A tyrosine on a helix, flanked by lysines and lying just beyond a β-strand, marked the binding site on the lipoyl-binding domain of the glycine cleavage system H protein from Tropheryma whipplei. The design was an 86-residue minibinder. Every structure and outcome described here was computed, and none was measured.

Target sequence: IAWVGITKYAVKKLGDIVYIDLPSQDALIVQGECVGEIESTKSVSEIYSPVSGRVIAVNEDVISSPGLLNSDSSVWLFKAE

Starting binder: SDFYYVRRMLVLPDGEEYPVERPVIQEGASIEEQIEFIEENLAELEADIAEARELAEKDPKYQDVYDKHVANYNELAARLAALRAQ

Computed backbone of the complex, before any changes:
């Protein structure tokens, strides 16, 4: 099971994160495919999946409160198998 | 596009699962950004290697964690060298 998250480096480059769109549970995703987006006060960045597989979990806490990533970048975004 | 990690569980000899993260290099990013990202991750891996060494000294099952971190470090170091040669 792969847990996908954003690195500290990326959080520093983005700044304050205000919106996240993630793939749906049970979606089939392919490495390199655009599966969502992250919006900060400075920019909008598309999410290109680093893995191929099926989405088995999506972090609803991060969708509800995107600023969690600014507090703790280790918080996962989605899981795939 | 941004810089992501993938976390997977490494299964140790006794069946314990240990989380290991790998950074994902964004080849579309500038060479300077890729270098900065790799350098930051190499520094983090140095700390991970030191921690895993201490764990393995106390319990040999953690040798697999040490070995995985060293392999990840060497892979990133090789990618850094290739980028700097461009």
């Amino acid at each position: 099971i792969a847990w996908v998250g954003i690195t500290k480096y990326a959080v520093k480059k983005l700044g304050d994160i205000v919106y996240i769109d993630l793939p749906s549970q049970d979606a089939l995703i392919v490495q390199g495919e655009c599966v969502g987006e992250i919006e900060s006060t400075k920019s909008v960045s598309e999410i290109y999946s680093p893995v191929s597989g099926r989405v088995i979990a999506v972090n609803e806490d991060v969708i509800s409160s995107p600023g969690l990533l600014n507090s703790d970048s280790s918080v996962w975004l989605f899981k795939a198998e | 596009s941004d810089f992501y990690y993938v976390r997977r569980m490494l299964v140790l000899p006794d069946g314990e699962e240990y989380p290991v993260e790998r950074p994902v290099i964004q080849e579309g990013a500038s060479i300077e950004e890729q270098i900065e990202f790799i350098e930051e991750n190499l520094a983090e891996l140095e700390a991970d290697i030191a921690e895993a060494r201490e764990l393995a000294e106390k319990d040999p099952k953690y040798q697999d964690v040490y070995d995985k971190h060293v392999a990840n470090y060497n892979e990133l170091a090789a990618r850094l060298a290739a980028l700097r040669a461009q």

The binder's first strand paired with the target's backbone at W3, G5 and T7, while its first helix lay against target Y9, K12 and K13. Each step mutated the parent sequence, the best design up to that point, and was compared with it.

## Step 1: D2R and I25M

Binder D2, in the opening loop, touched target L14 and hydrogen-bonded to target S45. Binder I25, on the second strand, had no lasting target contact.

Predicted affinity rose sharply, and both mutations were carried forward. Neither new residue held a contact, although binder Y4 now reached target Y48. The strand may have settled better without the aspartate's interactions, but the contacts did not establish which mutation helped.

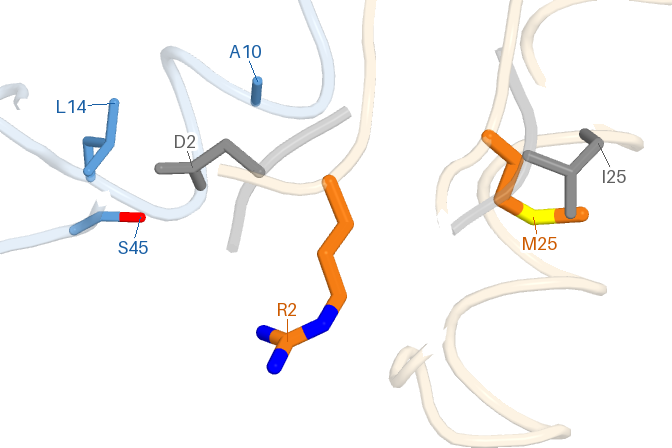
D2R and I25M near target A10, L14 and S45, with old side chains gray, new ones orange and target residues blue. In every panel, a dashed line is a polar contact in that particular model; the description keeps to bonds found in a majority of the models.

## Step 2: Y5F and Q26L

Binder Y5, on the pairing strand, lay against target G5, I6 and S74 and hydrogen-bonded to the S74 backbone. The binder's loop residue Q26 bonded to the backbone of target Y48 and S49.

The modelled interface improved, and this design became the parent sequence. F5 kept the strand pairing and also touched target T7, L26 rested against target Y48 and P50, and binder R2 reached Y48. Added nonpolar contact plausibly outweighed the lost hydrogen bonds.

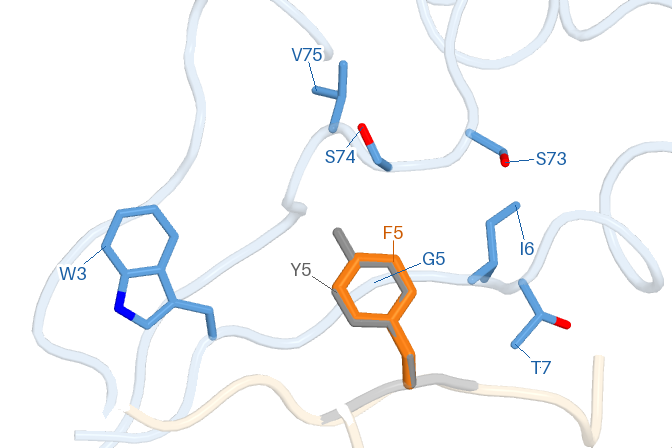
Y5F near target G5, I6, T7 and S74.

## Step 3: E36D and K68G

Binder E36, on the first helix, touched and hydrogen-bonded to target Y9. Binder K68, on the second helix, made no persistent target contact.

Predicted binding was reduced, so the parent sequence stayed. D36 still touched Y9 but lost the hydrogen bond, perhaps because aspartate is shorter. Glycine might also have weakened the second helix.

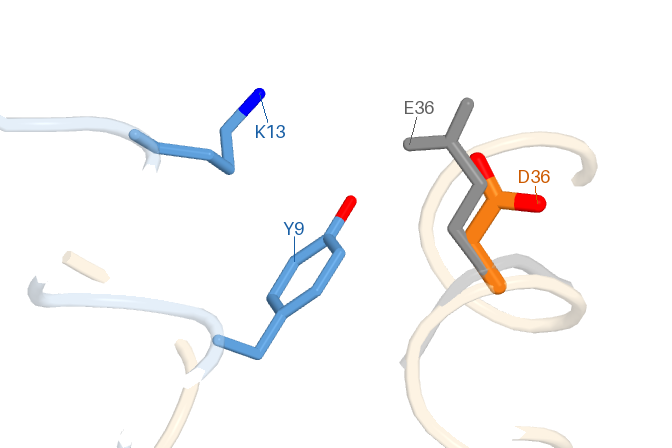
E36D beside target Y9 and K13.

## Step 4: F5L and F37D

Binder F5 covered target G5, I6, T7 and S74, and the binder's helical F37 leaned against target T7 and Y9.

The modelled interface deteriorated severely, and no reliable binding arrangement emerged. Removing both rings near T7, and putting a charge in place of one, probably disrupted a shared nonpolar patch.

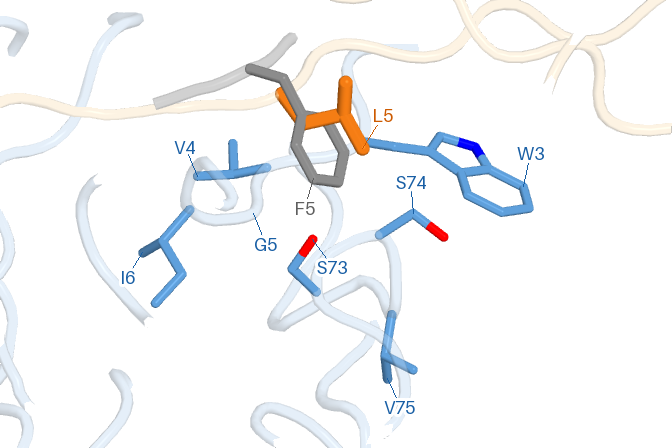
F5L near target G5, I6 and S74.

## Step 5: F3M and L26R

Binder F3, early in the first strand, bonded through its backbone to target T7 and touched target Y9. Binder L26 contacted target Y48 and P50.

Predicted affinity fell steeply. M3 kept the backbone pairing and the Y9 contact, while R26 touched only Y48, which binder R2 no longer reached. Flexible side chains may have fitted these surfaces less well than phenylalanine and leucine.

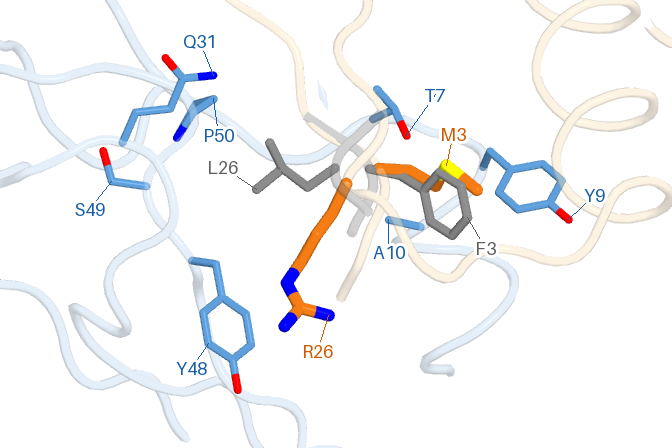
F3M and L26R with target T7, Y9, Y48 and P50.

## Step 6: R7L and E36L

On the binder's first strand, R7 paired with target W3, lay against it and hydrogen-bonded to the backbone of target S74. Binder E36 held its bond to target Y9.

Predicted binding was greatly reduced, leaving the binder without a dependable placement. Leucine side chains cannot form hydrogen bonds, so polar anchors were probably lost from both strand and helix.

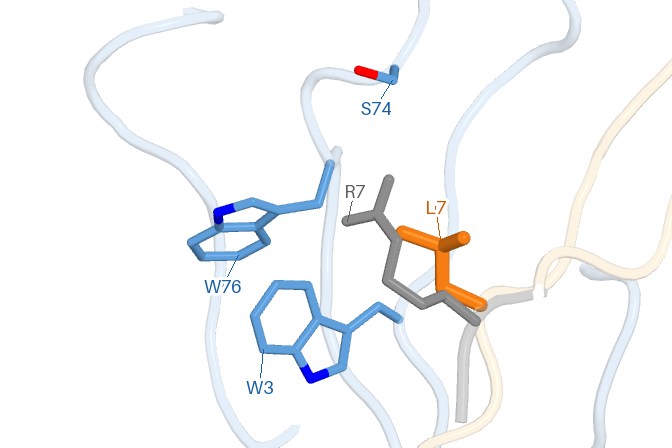
R7L near target W3, S74 and W76.

## Step 7: A29V and K58Q

Neither binder A29, in a loop, nor binder K58, on the first helix, touched the target consistently.

Predicted binding was essentially unchanged, and the parent sequence was retained. The new residues also stayed clear of the target. A hydrogen bond from binder F3 to target T7 disappeared, as did the contact of binder L26 with target P50, suggesting that these could lapse at little cost.

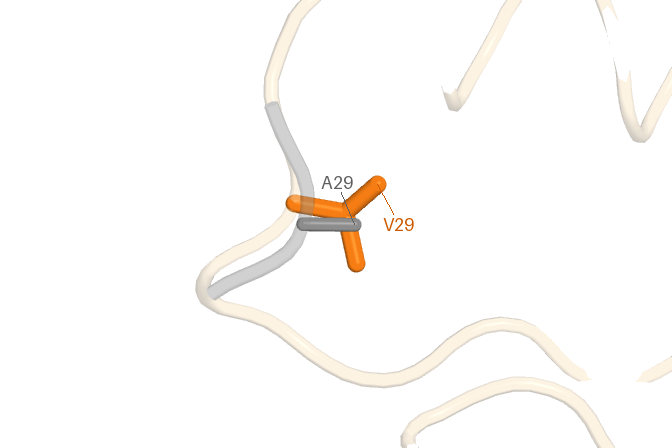
A29V, with no target residue close enough to be drawn.

## Step 8: F3M and E36Y

Binder F3 and E36 both touched target Y9, one from the strand and the other from the helix.

The modelled interface deteriorated markedly. M3 preserved the old contacts, but Y36 met Y9 without a hydrogen bond. Binder F37 also lost target Y9, binder F5 lost target T7, and binder R2 lost target Y48. The bulky tyrosine may have displaced the helix, though methionine could have contributed.

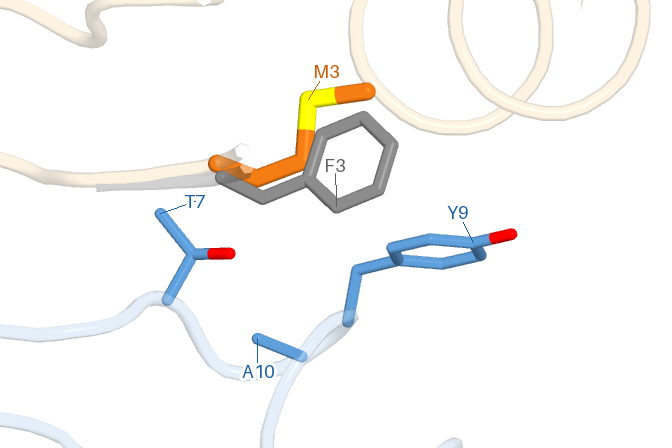
F3M beside target T7, Y9 and A10.

## Step 9: R2S and R8F

Binder R2 rested against target Y48, and binder R8, farther along on the first strand, touched target A2.

A large fall in predicted affinity followed. S2 made no lasting contact, F8 only grazed target I1, and binder E40 lost its contact with target Y9. Serine was probably too short to reach Y48, and the new ring apparently found little surface to cover.

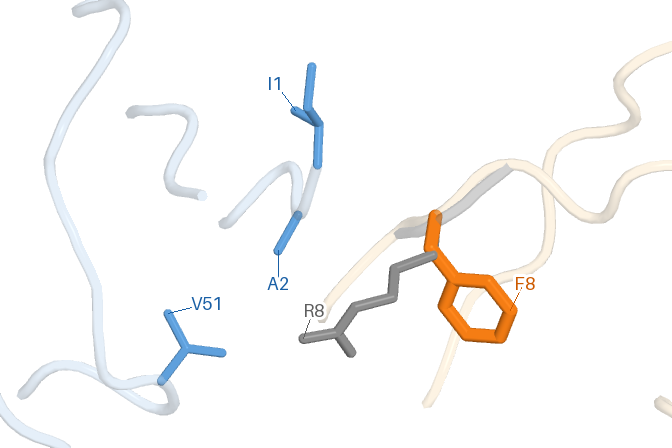
R8F near target I1, A2 and V51.

## Step 10: Y4H and R7G

Binder Y4, on the first strand, contacted target I6, I47, Y48 and P50 and hydrogen-bonded to the Y48 backbone. Binder R7 engaged target W3 and S74.

Predicted affinity fell far below that of the parent sequence. H4 bonded to the backbone of target G5 and Y48 but lay only against P50, and G7 kept just the backbone pairing. Binder M9, P19 and E21 now touched target W3, apparently without making up for the lost side-chain contacts.

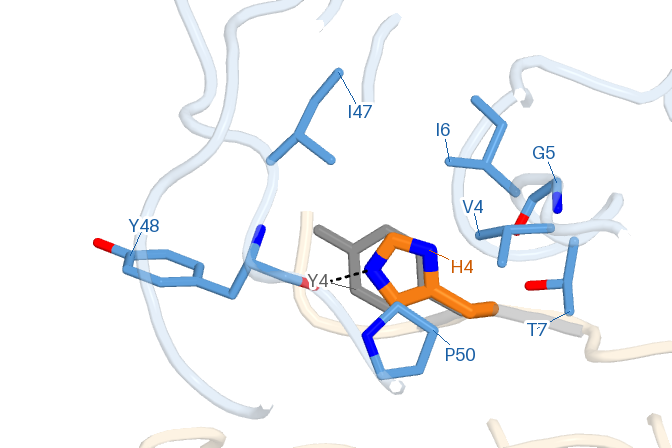
Y4H among target G5, I6, I47, Y48 and P50.

## Step 11: L26Y and F37I

Binder L26 sat against target Y48 and P50, and binder F37 against target T7 and Y9.

Predicted binding was drastically reduced, and the complex could not be modelled with confidence. Tyrosine may have crowded the loop, or branched isoleucine may have failed to replace a flat ring. No contacts were available to separate these explanations.

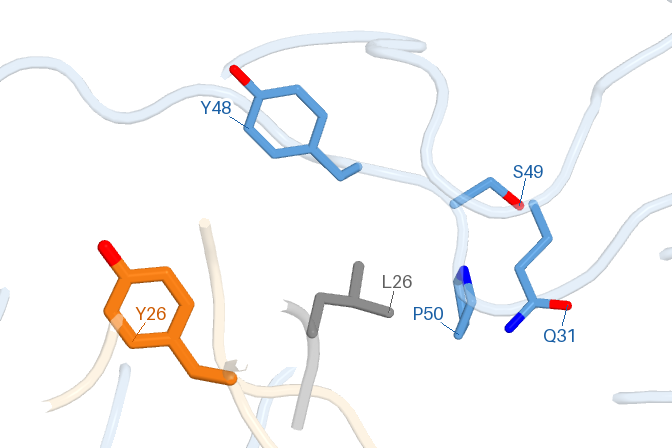
L26Y near target Q31, Y48, S49 and P50.

## Step 12: F5Y and R8E

Binder F5 lay across target G5, I6, T7 and S74, while binder R8 touched target A2.

Predicted affinity fell. Yet Y5 kept these contacts, added target V4 and hydrogen-bonded to the backbone of target S74 and V75, and E8 still touched A2. The contacts did not explain the decline. Burying a hydroxyl may have carried a cost, consistent with step 2, but the charge reversal could equally have been responsible.

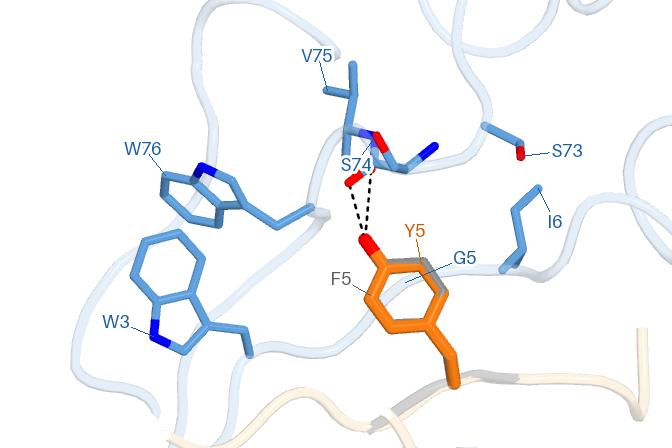
F5Y near target G5, I6, S74 and V75.

## Step 13: F3W and R7W

Binder F3 and R7 flanked the paired stretch, the former against target T7 and Y9, the latter against target W3 and S74.

The modelled interface deteriorated greatly, with no trustworthy bound position. The large indole rings may have obstructed the close approach that strand pairing requires.

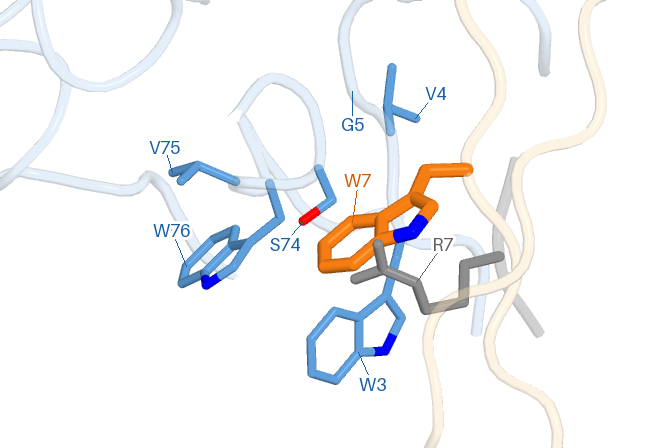
R7W near target W3, S74 and W76.

## Step 14: E33V and E36L

On the binder's first helix, E33 formed a salt bridge with target K13, and E36 hydrogen-bonded to target Y9.

Predicted binding was much reduced. V33 touched Y9 instead of K13, L36 had no stable contact, and binder E40 drew away from Y9. The loss of both carboxylates probably left the helix poorly matched to this lysine-rich surface.

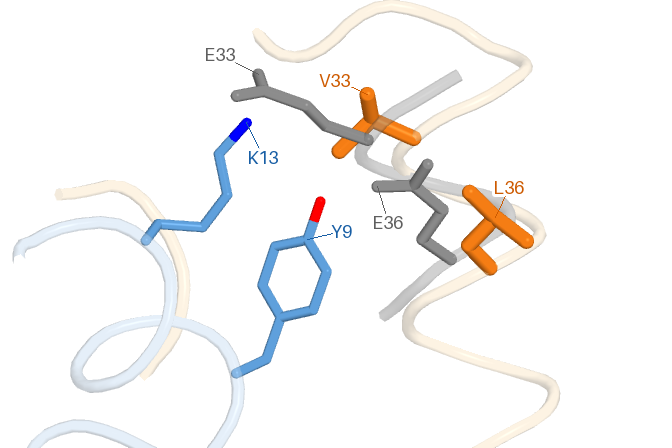
E33V and E36L facing target Y9 and K13.

## Step 15: R2K and E36Y

Binder R2 touched target Y48, and binder E36 was hydrogen-bonded to target Y9.

Predicted affinity fell, although less steeply than with E36Y in step 8. K2 made no persistent contact despite keeping the positive charge, hinting that arginine's flat guanidinium group suited Y48 better. Y36 touched Y9 but bonded to target K12 instead, which may have been only partial compensation.

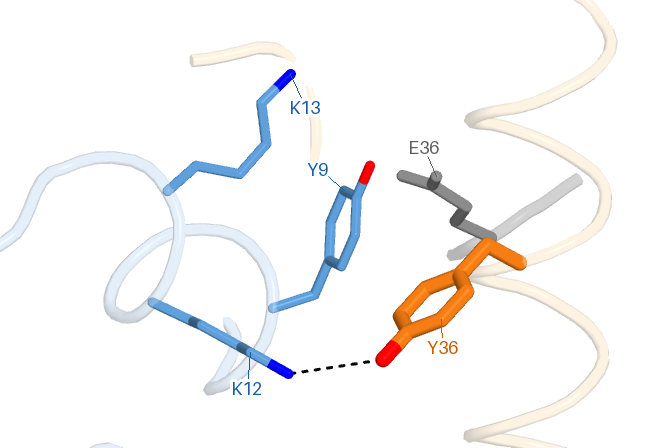
E36Y beside target Y9, K12 and K13.

## Step 16: F5L and L26F

Binder F5 spanned target G5, I6, T7 and S74, and binder L26 met target Y48 and P50.

The modelled interface deteriorated substantially. F26 extended its contacts to target G32 and S49, whereas L5 kept the backbone pairing but lay only against T7. Glycine leaves an open surface on a strand, and leucine probably covered it less well than a ring did.

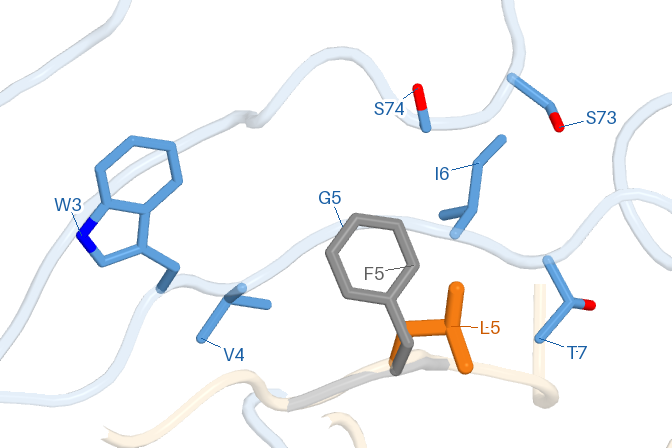
F5L near target G5, I6, T7 and S74.

## Step 17: F5L and E36I

Binder F5 again began over target G5 and its neighbors, with binder E36 bonded to target Y9.

Predicted affinity dropped sharply. The L5 side chain again reached only target T7, I36 touched Y9 without a hydrogen bond, and binder F3 lost its backbone pairing with T7. Weaker contacts on both strand and helix may have let the sheet fray.

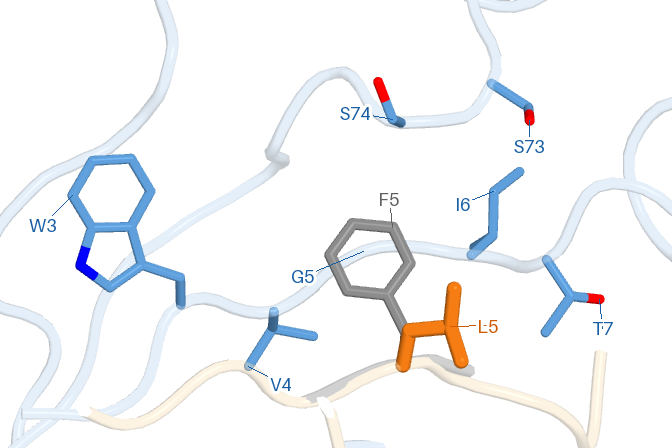
F5L with target W3, G5, T7 and S74.

## What the target wants from a binder

The best design came from step 2 and carried D2R, Y5F, I25M and Q26L. Its modelled interface was confident, and its predicted affinity was far above that of the starting binder.

Final binder: SRFYFVRRMLVLPDGEEYPVERPVMLEGASIEEQIEFIEENLAELEADIAEARELAEKDPKYQDVYDKHVANYNELAARLAALRAQ

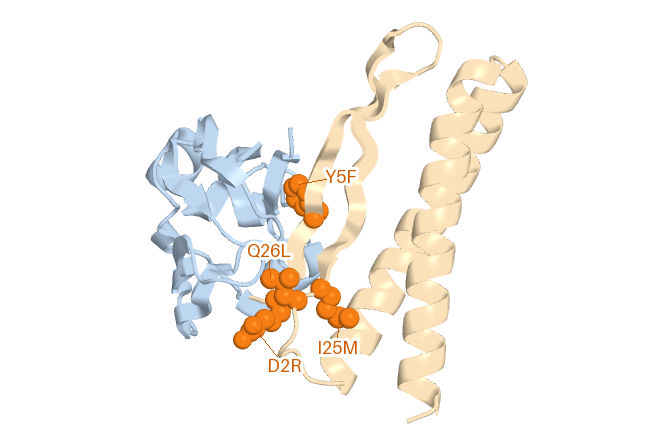
The final complex, with the target pale blue, the binder pale orange and side chains that differ from the start as orange spheres.

Because mutations came in pairs, individual preferences remained inferences. The predictions favored a binder strand paired with target W3, G5 and T7, carrying phenylalanine at position 3 beside target Y9, tyrosine at 4 against target I6 and I47, an aromatic ring at 5 over target G5, and arginine at 7 along target W3. They also favored arginine at 2 and leucine at 26 against target Y48, and arginine at 8 by target A2. Binder V6 and V24, never varied, supplied nonpolar contact with target P50.

On the helix, the predictions favored phenylalanine at 37 against target T7 and Y9, and glutamates at 33 and 36 for target K13 and Y9, alongside the untested salt bridge from binder E40 to target K12. They disfavored designs that exchanged these rings for aliphatic, charged or bulkier side chains, replaced R7, or gave up the hydrogen bond from E36 to the target's Y9.